Mutating a nanobody against a pyrroline-5-carboxylate reductase domain

The target is an Actinomycetes protein containing the catalytic N-terminal domain of pyrroline-5-carboxylate reductase. The site considered here is a loop rich in aromatic and polar residues, together with the end of a neighbouring helix, the loop that follows it and a lysine from another helix. The binder is a nanobody of 113 residues. All structures and binding outcomes described here come from computation, and none has been measured.

Target sequence: MTTISIIGSGKMGAAIAEVAVRAGAEVQIVKRSAASASAARPGFTYGALGDRLTGDLVVLAVPYSAYPGILERYRDQLGEKVVIDISNPIDFSTYDELLSPADSSTAAELAQQLPEGAAVVKAFNVNLGDTLVSGTNGTTPTTVLVAGDYADAKQQVAALVEAAGMRAIDVGPLTRARELEAMGFLQIIMAALGKTRYETGFALLP

Starting nanobody: EVQLVESGGGVVQPGGSLRLSCVASRITYKLYLVAWYRQTPGNQRDWLATILHDGDTDYADSVKGRFTVSRDNAKNTVYLQMNSLRPEDTALYYCRDLRNNYWGQGTLVTVSS

Co-folded model of the target and the binder:
Amino acid sequence: MTTISIIGSGKMGAAIAEVAVRAGAEVQIVKRSAASASAARPGFTYGALGDRLTGDLVVLAVPYSAYPGILERYRDQLGEKVVIDISNPIDFSTYDELLSPADSSTAAELAQQLPEGAAVVKAFNVNLGDTLVSGTNGTTPTTVLVAGDYADAKQQVAALVEAAGMRAIDVGPLTRARELEAMGFLQIIMAALGKTRYETGFALLP
Amino acid sequence: EVQLVESGGGVVQPGGSLRLSCVASRITYKLYLVAWYRQTPGNQRDWLATILHDGDTDYADSVKGRFTVSRDNAKNTVYLQMNSLRPEDTALYYCRDLRNNYWGQGTLVTVSS
């Protein structure tokens, strides 16, 4: 039984929760305050920030700027977990730059701050929420690109994705997060500028 | 040839609220990706919030929880609701169209004790 904790409940957090339910995982959703009873679904539990993390996989479905507060709260629980970074660190004041240096990534910075035994995986940042929910991107299954330095951590994320009826591709070590963040940025900015619809995303075709 | 026009500024007591509006000078120009900033004398403009056409929003930490950006696409208008105002919120407030880099002339907000 795969267990996953999702910190945050915005559009991407909700989409990844749907992926996890589709994969048959037990999902904990952690937000600032407990959700109403109407959000209760089979396989879901709801918690508030500060509650014990129950998942072996932990998704940071919060803005990059919130990472320091999350780490302050949860650092001692993240050892031996697979920590999934989904962020695109966009400069929201301009929508014209990424916040991380060109030769680094938010995933790499996160990995430096985690306790021994934690494994960072970059995933989902180039996927649109709607294509994660539907499992398709145009006429093809949605593909999730997965980067990280630990093969077993990437395999756990890939297994979740495949159990949800989508494709996963291991794209290499965590240094590839730099390229993934650039891809996510370009996709987002095209939609934000009206060049594409928000439902449109990159697809990997055979 | 397009300018943005802010309105709704004025004088308010600490703890008060104001709602600013942002429109385009040409009725045919659709506001799409809009951000709010403020500037105090002698300082750079500080970013406050950004709103996407679909209503998604992002906020600077300094105003999160007190300010809300919103839009009414039928009226082609973007709003900044400012609550729990403090004297340090006194500034000239600007909206900006990030797609084509159009600015407004600003609307003054004064929070006086």

Residues are numbered sequentially along each chain, without an antibody numbering scheme. At the start, the nanobody's framework residues Tyr37 and Trp47, with Thr50, Asp58 and Leu98, meet the target loop from Phe92 to Tyr95. Its Tyr32, Leu33 and Arg99 cover the target's Ala192 to Gly194, while the middle of CDR2 faces the target's Lys11 and Tyr198. Each design is made from, and compared with, the running best, initially this starting nanobody.

D54N, in CDR2, lowers predicted affinity. The nanobody's Asp54 forms a salt bridge with the target's Lys11 and rests against Tyr198, whereas the variant cannot be placed on the target with confidence. Asparagine keeps the size but removes the charge, which suggests that the salt bridge matters in the starting interface.

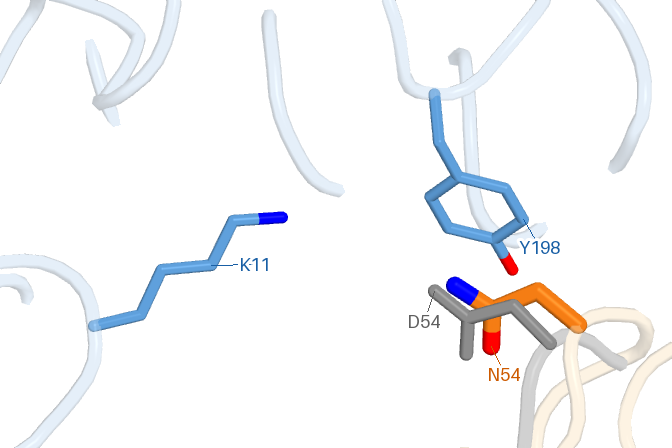
D54N beside the target's Lys11 and Tyr198, with the old side chain gray, the new one orange and target residues blue. Each close-up shows one of several predicted models, with close polar atoms joined by dashes; the text follows the consensus of the predictions, so the two can differ.

The combination of Y32R, L52I and R96Q is expected to hurt greatly. Tyr32 in CDR1 lies over the target's Ala192, Leu193 and Gly194, Leu52 in CDR2 touches its Tyr95 and Tyr198, and Arg96 in CDR3 only grazes its Ser93 and Thr94. No reliable complex emerges. A charged arginine may suit the nonpolar patch poorly, but the three effects cannot be separated.

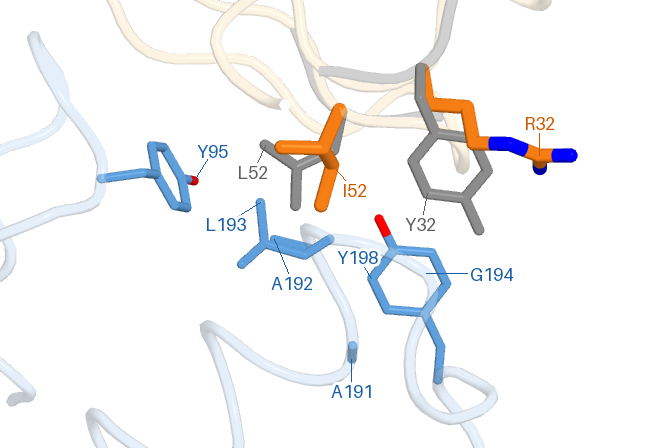
Y32R and L52I, overlaid on the earlier design's pose, with the target's Tyr95, Ala191 to Gly194 and Tyr198.

With D56G, the nanobody is far less likely to bind, by the model. Asp56 in CDR2 lies along the target's Lys11 and pairs with its charge, and the variant has no dependable binding position. Glycine removes the side chain and can loosen the backbone, and either could account for the loss.

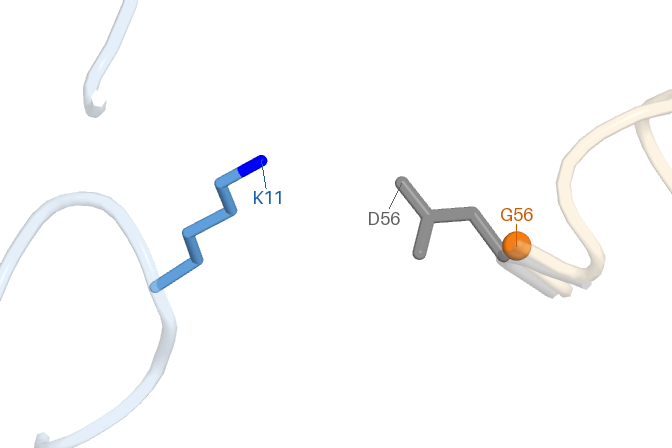
D56G next to the target's Lys11.

Pairing T50R with D58G in CDR2 gives much lower predicted affinity. Thr50 hydrogen-bonds to the backbone of the target's Phe92 and touches Tyr95, while Asp58 contacts Phe92 and hydrogen-bonds to Tyr95. The new arrangement is uncertain. Arginine may be too long for threonine's place, and glycine cannot replace aspartate's contacts.

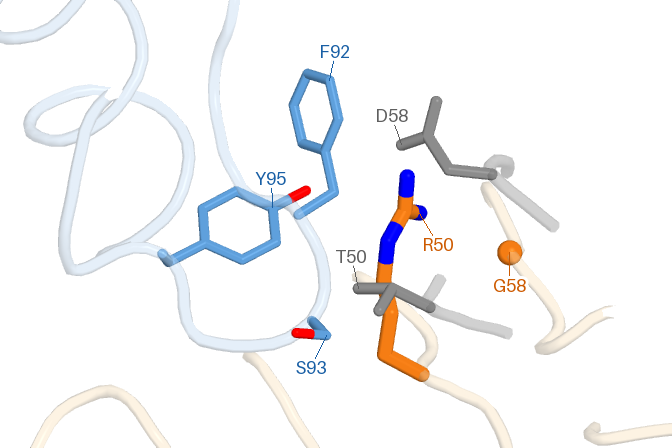
T50R and D58G with the target's Phe92, Ser93 and Tyr95.

T50V together with R96N is also expected to do considerable harm, and the model settles on no trustworthy complex. Valine resembles threonine in shape but lacks the hydroxyl that bonds to the target's Phe92 backbone. That loss is a plausible cause, although the nanobody's Arg96 changes too and could matter despite its slight contact.

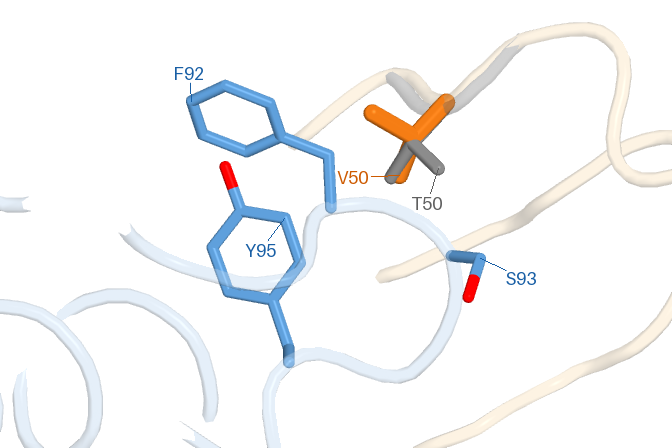
T50V, superimposed on the earlier design's pose, near the target's Phe92, Ser93 and Tyr95.

Predicted affinity falls steeply with L98N. Leu98 in CDR3 sits against the target's Thr94, and with asparagine there the nanobody's position becomes unclear. Since the two side chains are similar in size, the result suggests that this spot needs a nonpolar surface.

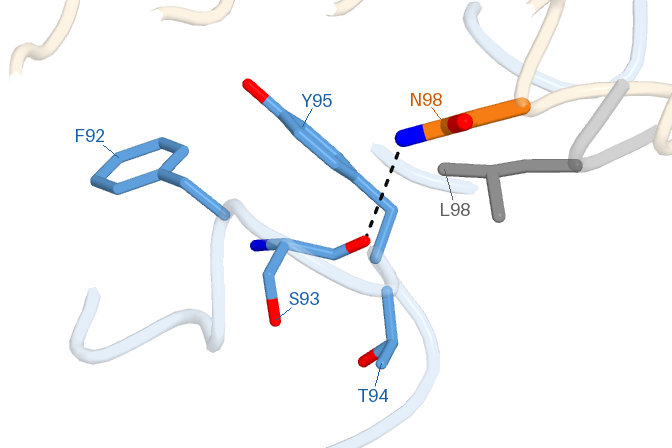
L98N beside the target loop from Phe92 to Tyr95.

A design carrying L52S, D58K and R99M is much less likely to bind, by the model. Serine shortens the side chain that meets the target's Tyr95 and Tyr198, lysine reverses the charge beside its Phe92 and Tyr95, and methionine replaces the CDR3 arginine lying against its Leu193. Without a credible structure, the loss cannot be traced to any one of them.

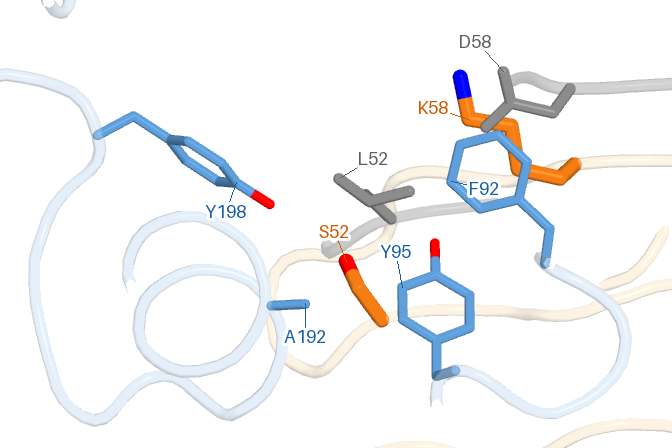
L52S and D58K with the target's Phe92, Tyr95, Ala192 and Tyr198.

N101K, in CDR3, raises predicted affinity. Asn101 has no consistent contact with the target, whereas the longer, positively charged lysine forms a salt bridge with the target's Asp96. This added charge pair is the likely source of the gain. The design becomes the running best, and Lys101 is carried forward.

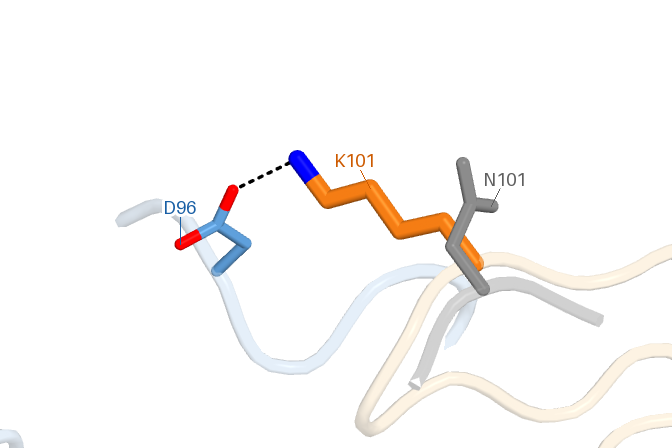
N101K and the target's Asp96.

Making L98F and R99V together is expected to hurt badly. The nanobody's Leu98 and Arg99 contact the target's Thr94 and Leu193, respectively, but the variant yields no convincing complex. Phenylalanine may crowd the loop, or valine may be too short to reach the helix.

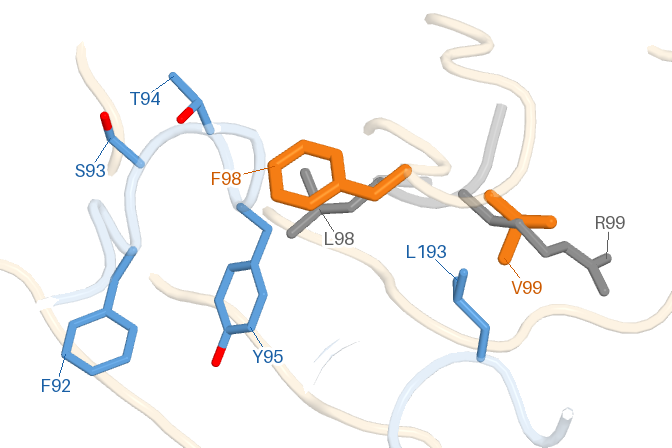
L98F and R99V with the target's Phe92 to Tyr95 and Leu193.

With H53N, D54N and R99Q, predicted affinity is higher. In CDR2, His53 bonds to the target's Tyr198 through its own backbone. Asn53 also bonds to Tyr198, and it adds contact with Ala192 and hydrogen bonds to the backbone of Ala191 and Ala192. An amide suits a helix end, where backbone carbonyls often lack partners. Asn54 still touches the target's Tyr198 and Gln99 its Leu193, although the nanobody's Leu52 loses Tyr198.

D54N was unfavorable alone, but in the design carrying Lys101, Asp54 already shows no salt bridge to the target's Lys11, so its charge may now matter less. The new bonds of Asn53 offer an explanation for the gain, though this design isolates none of the mutations. All three pass into the running best.

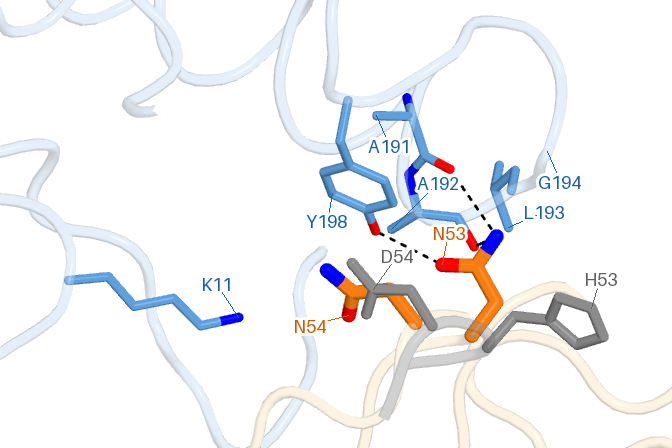
H53N and D54N with the target's Lys11, Ala191 to Gly194 and Tyr198.

Y32L combined with L98I makes binding far less likely, by the model. Leu32 keeps the target's Leu193 but loses Gly194, and Ile98 touches Leu193 instead of the Thr94 and Tyr95 that Leu98 meets. Elsewhere, the nanobody's Leu52 leaves Ala192, Gln99 leaves Leu193, and Lys101 loses its salt bridge to Asp96. Both replacements are nonpolar, so shape seems to matter as well as hydrophobicity.

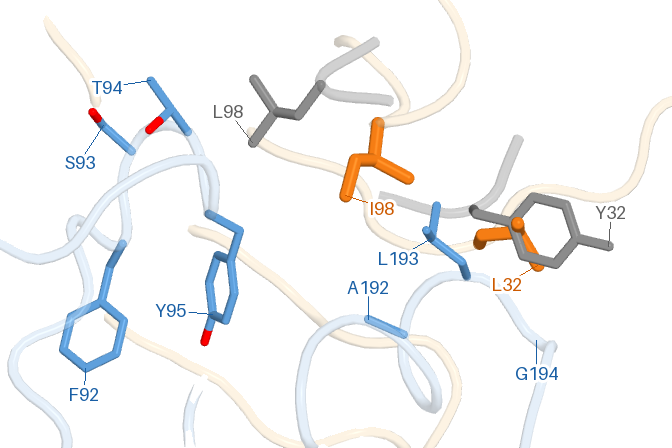
L98I and Y32L with the target's Phe92 to Tyr95 and Ala192 to Gly194.

L33I with T57S is expected to help. In the running best, Leu33 of CDR1 touches only the target's Tyr95, while Ile33 also reaches Ala192 and Leu193, spanning loop and helix. Position 57 in CDR2 makes no lasting contact as either residue, and the nanobody's Asp58 loses its hydrogen bond to Tyr95. Fuller packing by isoleucine is the more apparent explanation, though it is not tested alone. Both mutations join the running best.

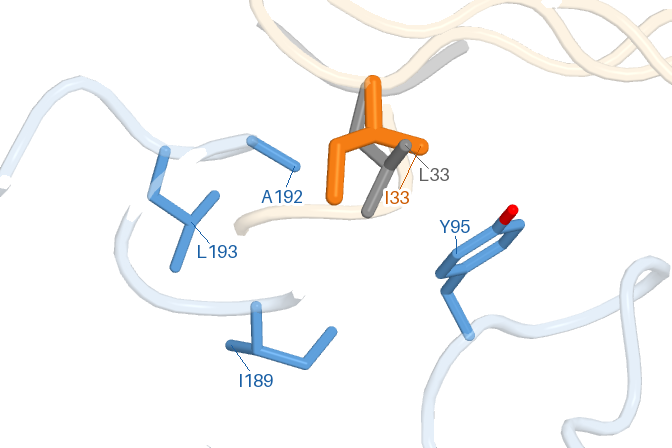
L33I among the target's Tyr95, Ile189, Ala192 and Leu193.

The reversion N54D gives lower predicted affinity. Like asparagine, aspartate touches the target's Tyr198, but it does not regain the bridge to Lys11. The nanobody's Asp56 loses its own bridge to that lysine, Tyr32 loses Gly194, and Asn53 no longer rests against Tyr198. The preference at position 54 thus appears to depend on context: aspartate is favored at the start, where it has a charged partner, and asparagine here.

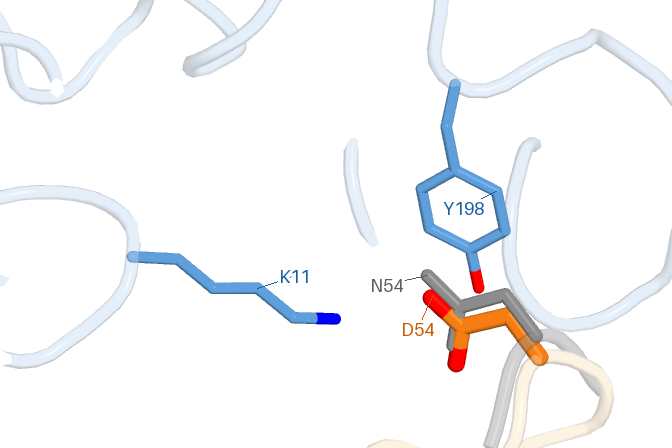
N54D near the target's Lys11 and Tyr198.

For Y32D plus L52V, predicted affinity is much lower. Asp32 keeps the target's Leu193 but loses Gly194, while Val52 retains leucine's contacts with Tyr95 and Ala192. The nanobody's Asn53 trades its side-chain bonds to Ala191 and Ala192 for a backbone-to-backbone bond with Ala192, and its packing shifts to Leu193 and Gly194. Either this rearrangement or a charge on the nonpolar patch could be responsible.

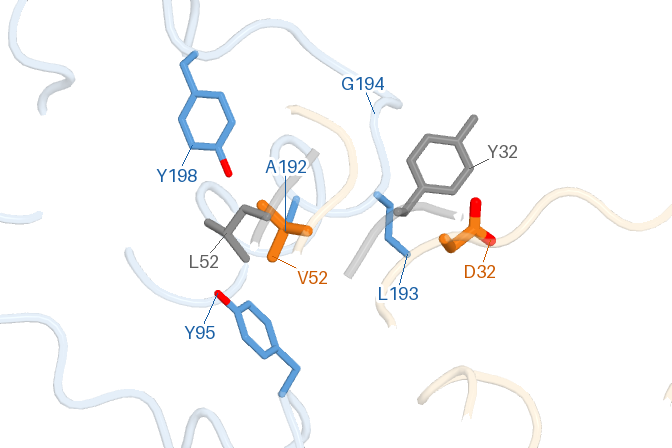
L52V and Y32D with the target's Tyr95, Ala192 to Gly194 and Tyr198.

N53F is expected to hurt severely. Asn53 hydrogen-bonds to the target's Ala191, Ala192 and Tyr198, whereas phenylalanine merely brushes Ala192. Its ring cannot replace the amide's bonds, which supports the view that this position needs a compact polar side chain.

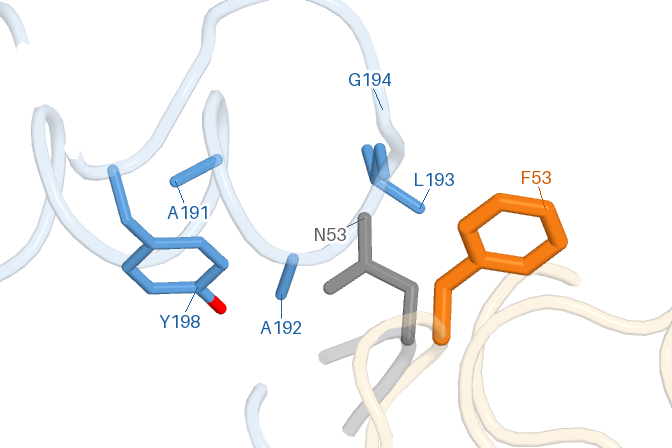
N53F with the target's Ala191 to Gly194 and Tyr198.

The best design overall carries L33I, H53N, D54N, T57S, R99Q and N101K. Its predicted affinity is much higher than that of the starting nanobody, and its interface is modelled with confidence.

Final nanobody: EVQLVESGGGVVQPGGSLRLSCVASRITYKLYIVAWYRQTPGNQRDWLATILNNGDSDYADSVKGRFTVSRDNAKNTVYLQMNSLRPEDTALYYCRDLQNKYWGQGTLVTVSS

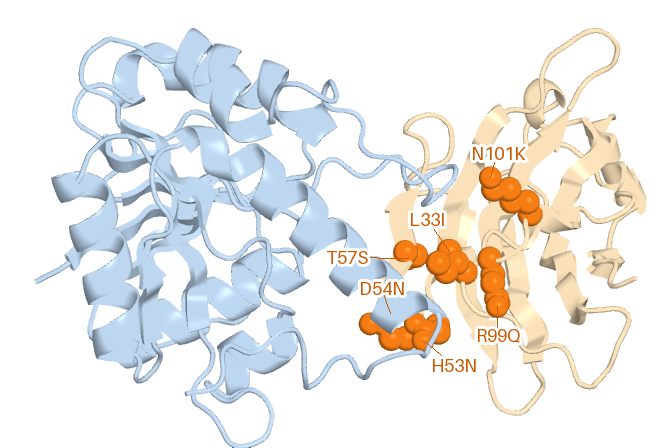
The whole final complex, with the target pale blue, the nanobody pale orange and side chains that differ from the start as orange spheres.

The predictions favor a binder that holds the target's loop and helix end together. Along the loop, the nanobody's Tyr37 and Thr50 offer hydroxyls to the backbone, while Trp47, Asp58, Leu52 and Leu98 supply close contact. At the helix end, the favored design has an aromatic Tyr32, a branched Ile33, Gln99 against the target's Leu193, and a small amide at 53 to bond with the backbone. Charges are favored where they find partners: Asp56 with the target's Lys11, and Lys101 with its Asp96. Once Asn53 and the other retained mutations are present, neutral asparagine is preferred at 54.

The predictions disfavor glycine at 56, a polar residue such as asparagine at 98, and a bulky nonpolar ring at 53. Replacing the nanobody's Tyr32, Thr50, Leu52, Asp58 or Arg96 also accompanies large predicted losses, but only alongside other mutations, so the case for keeping each is less certain.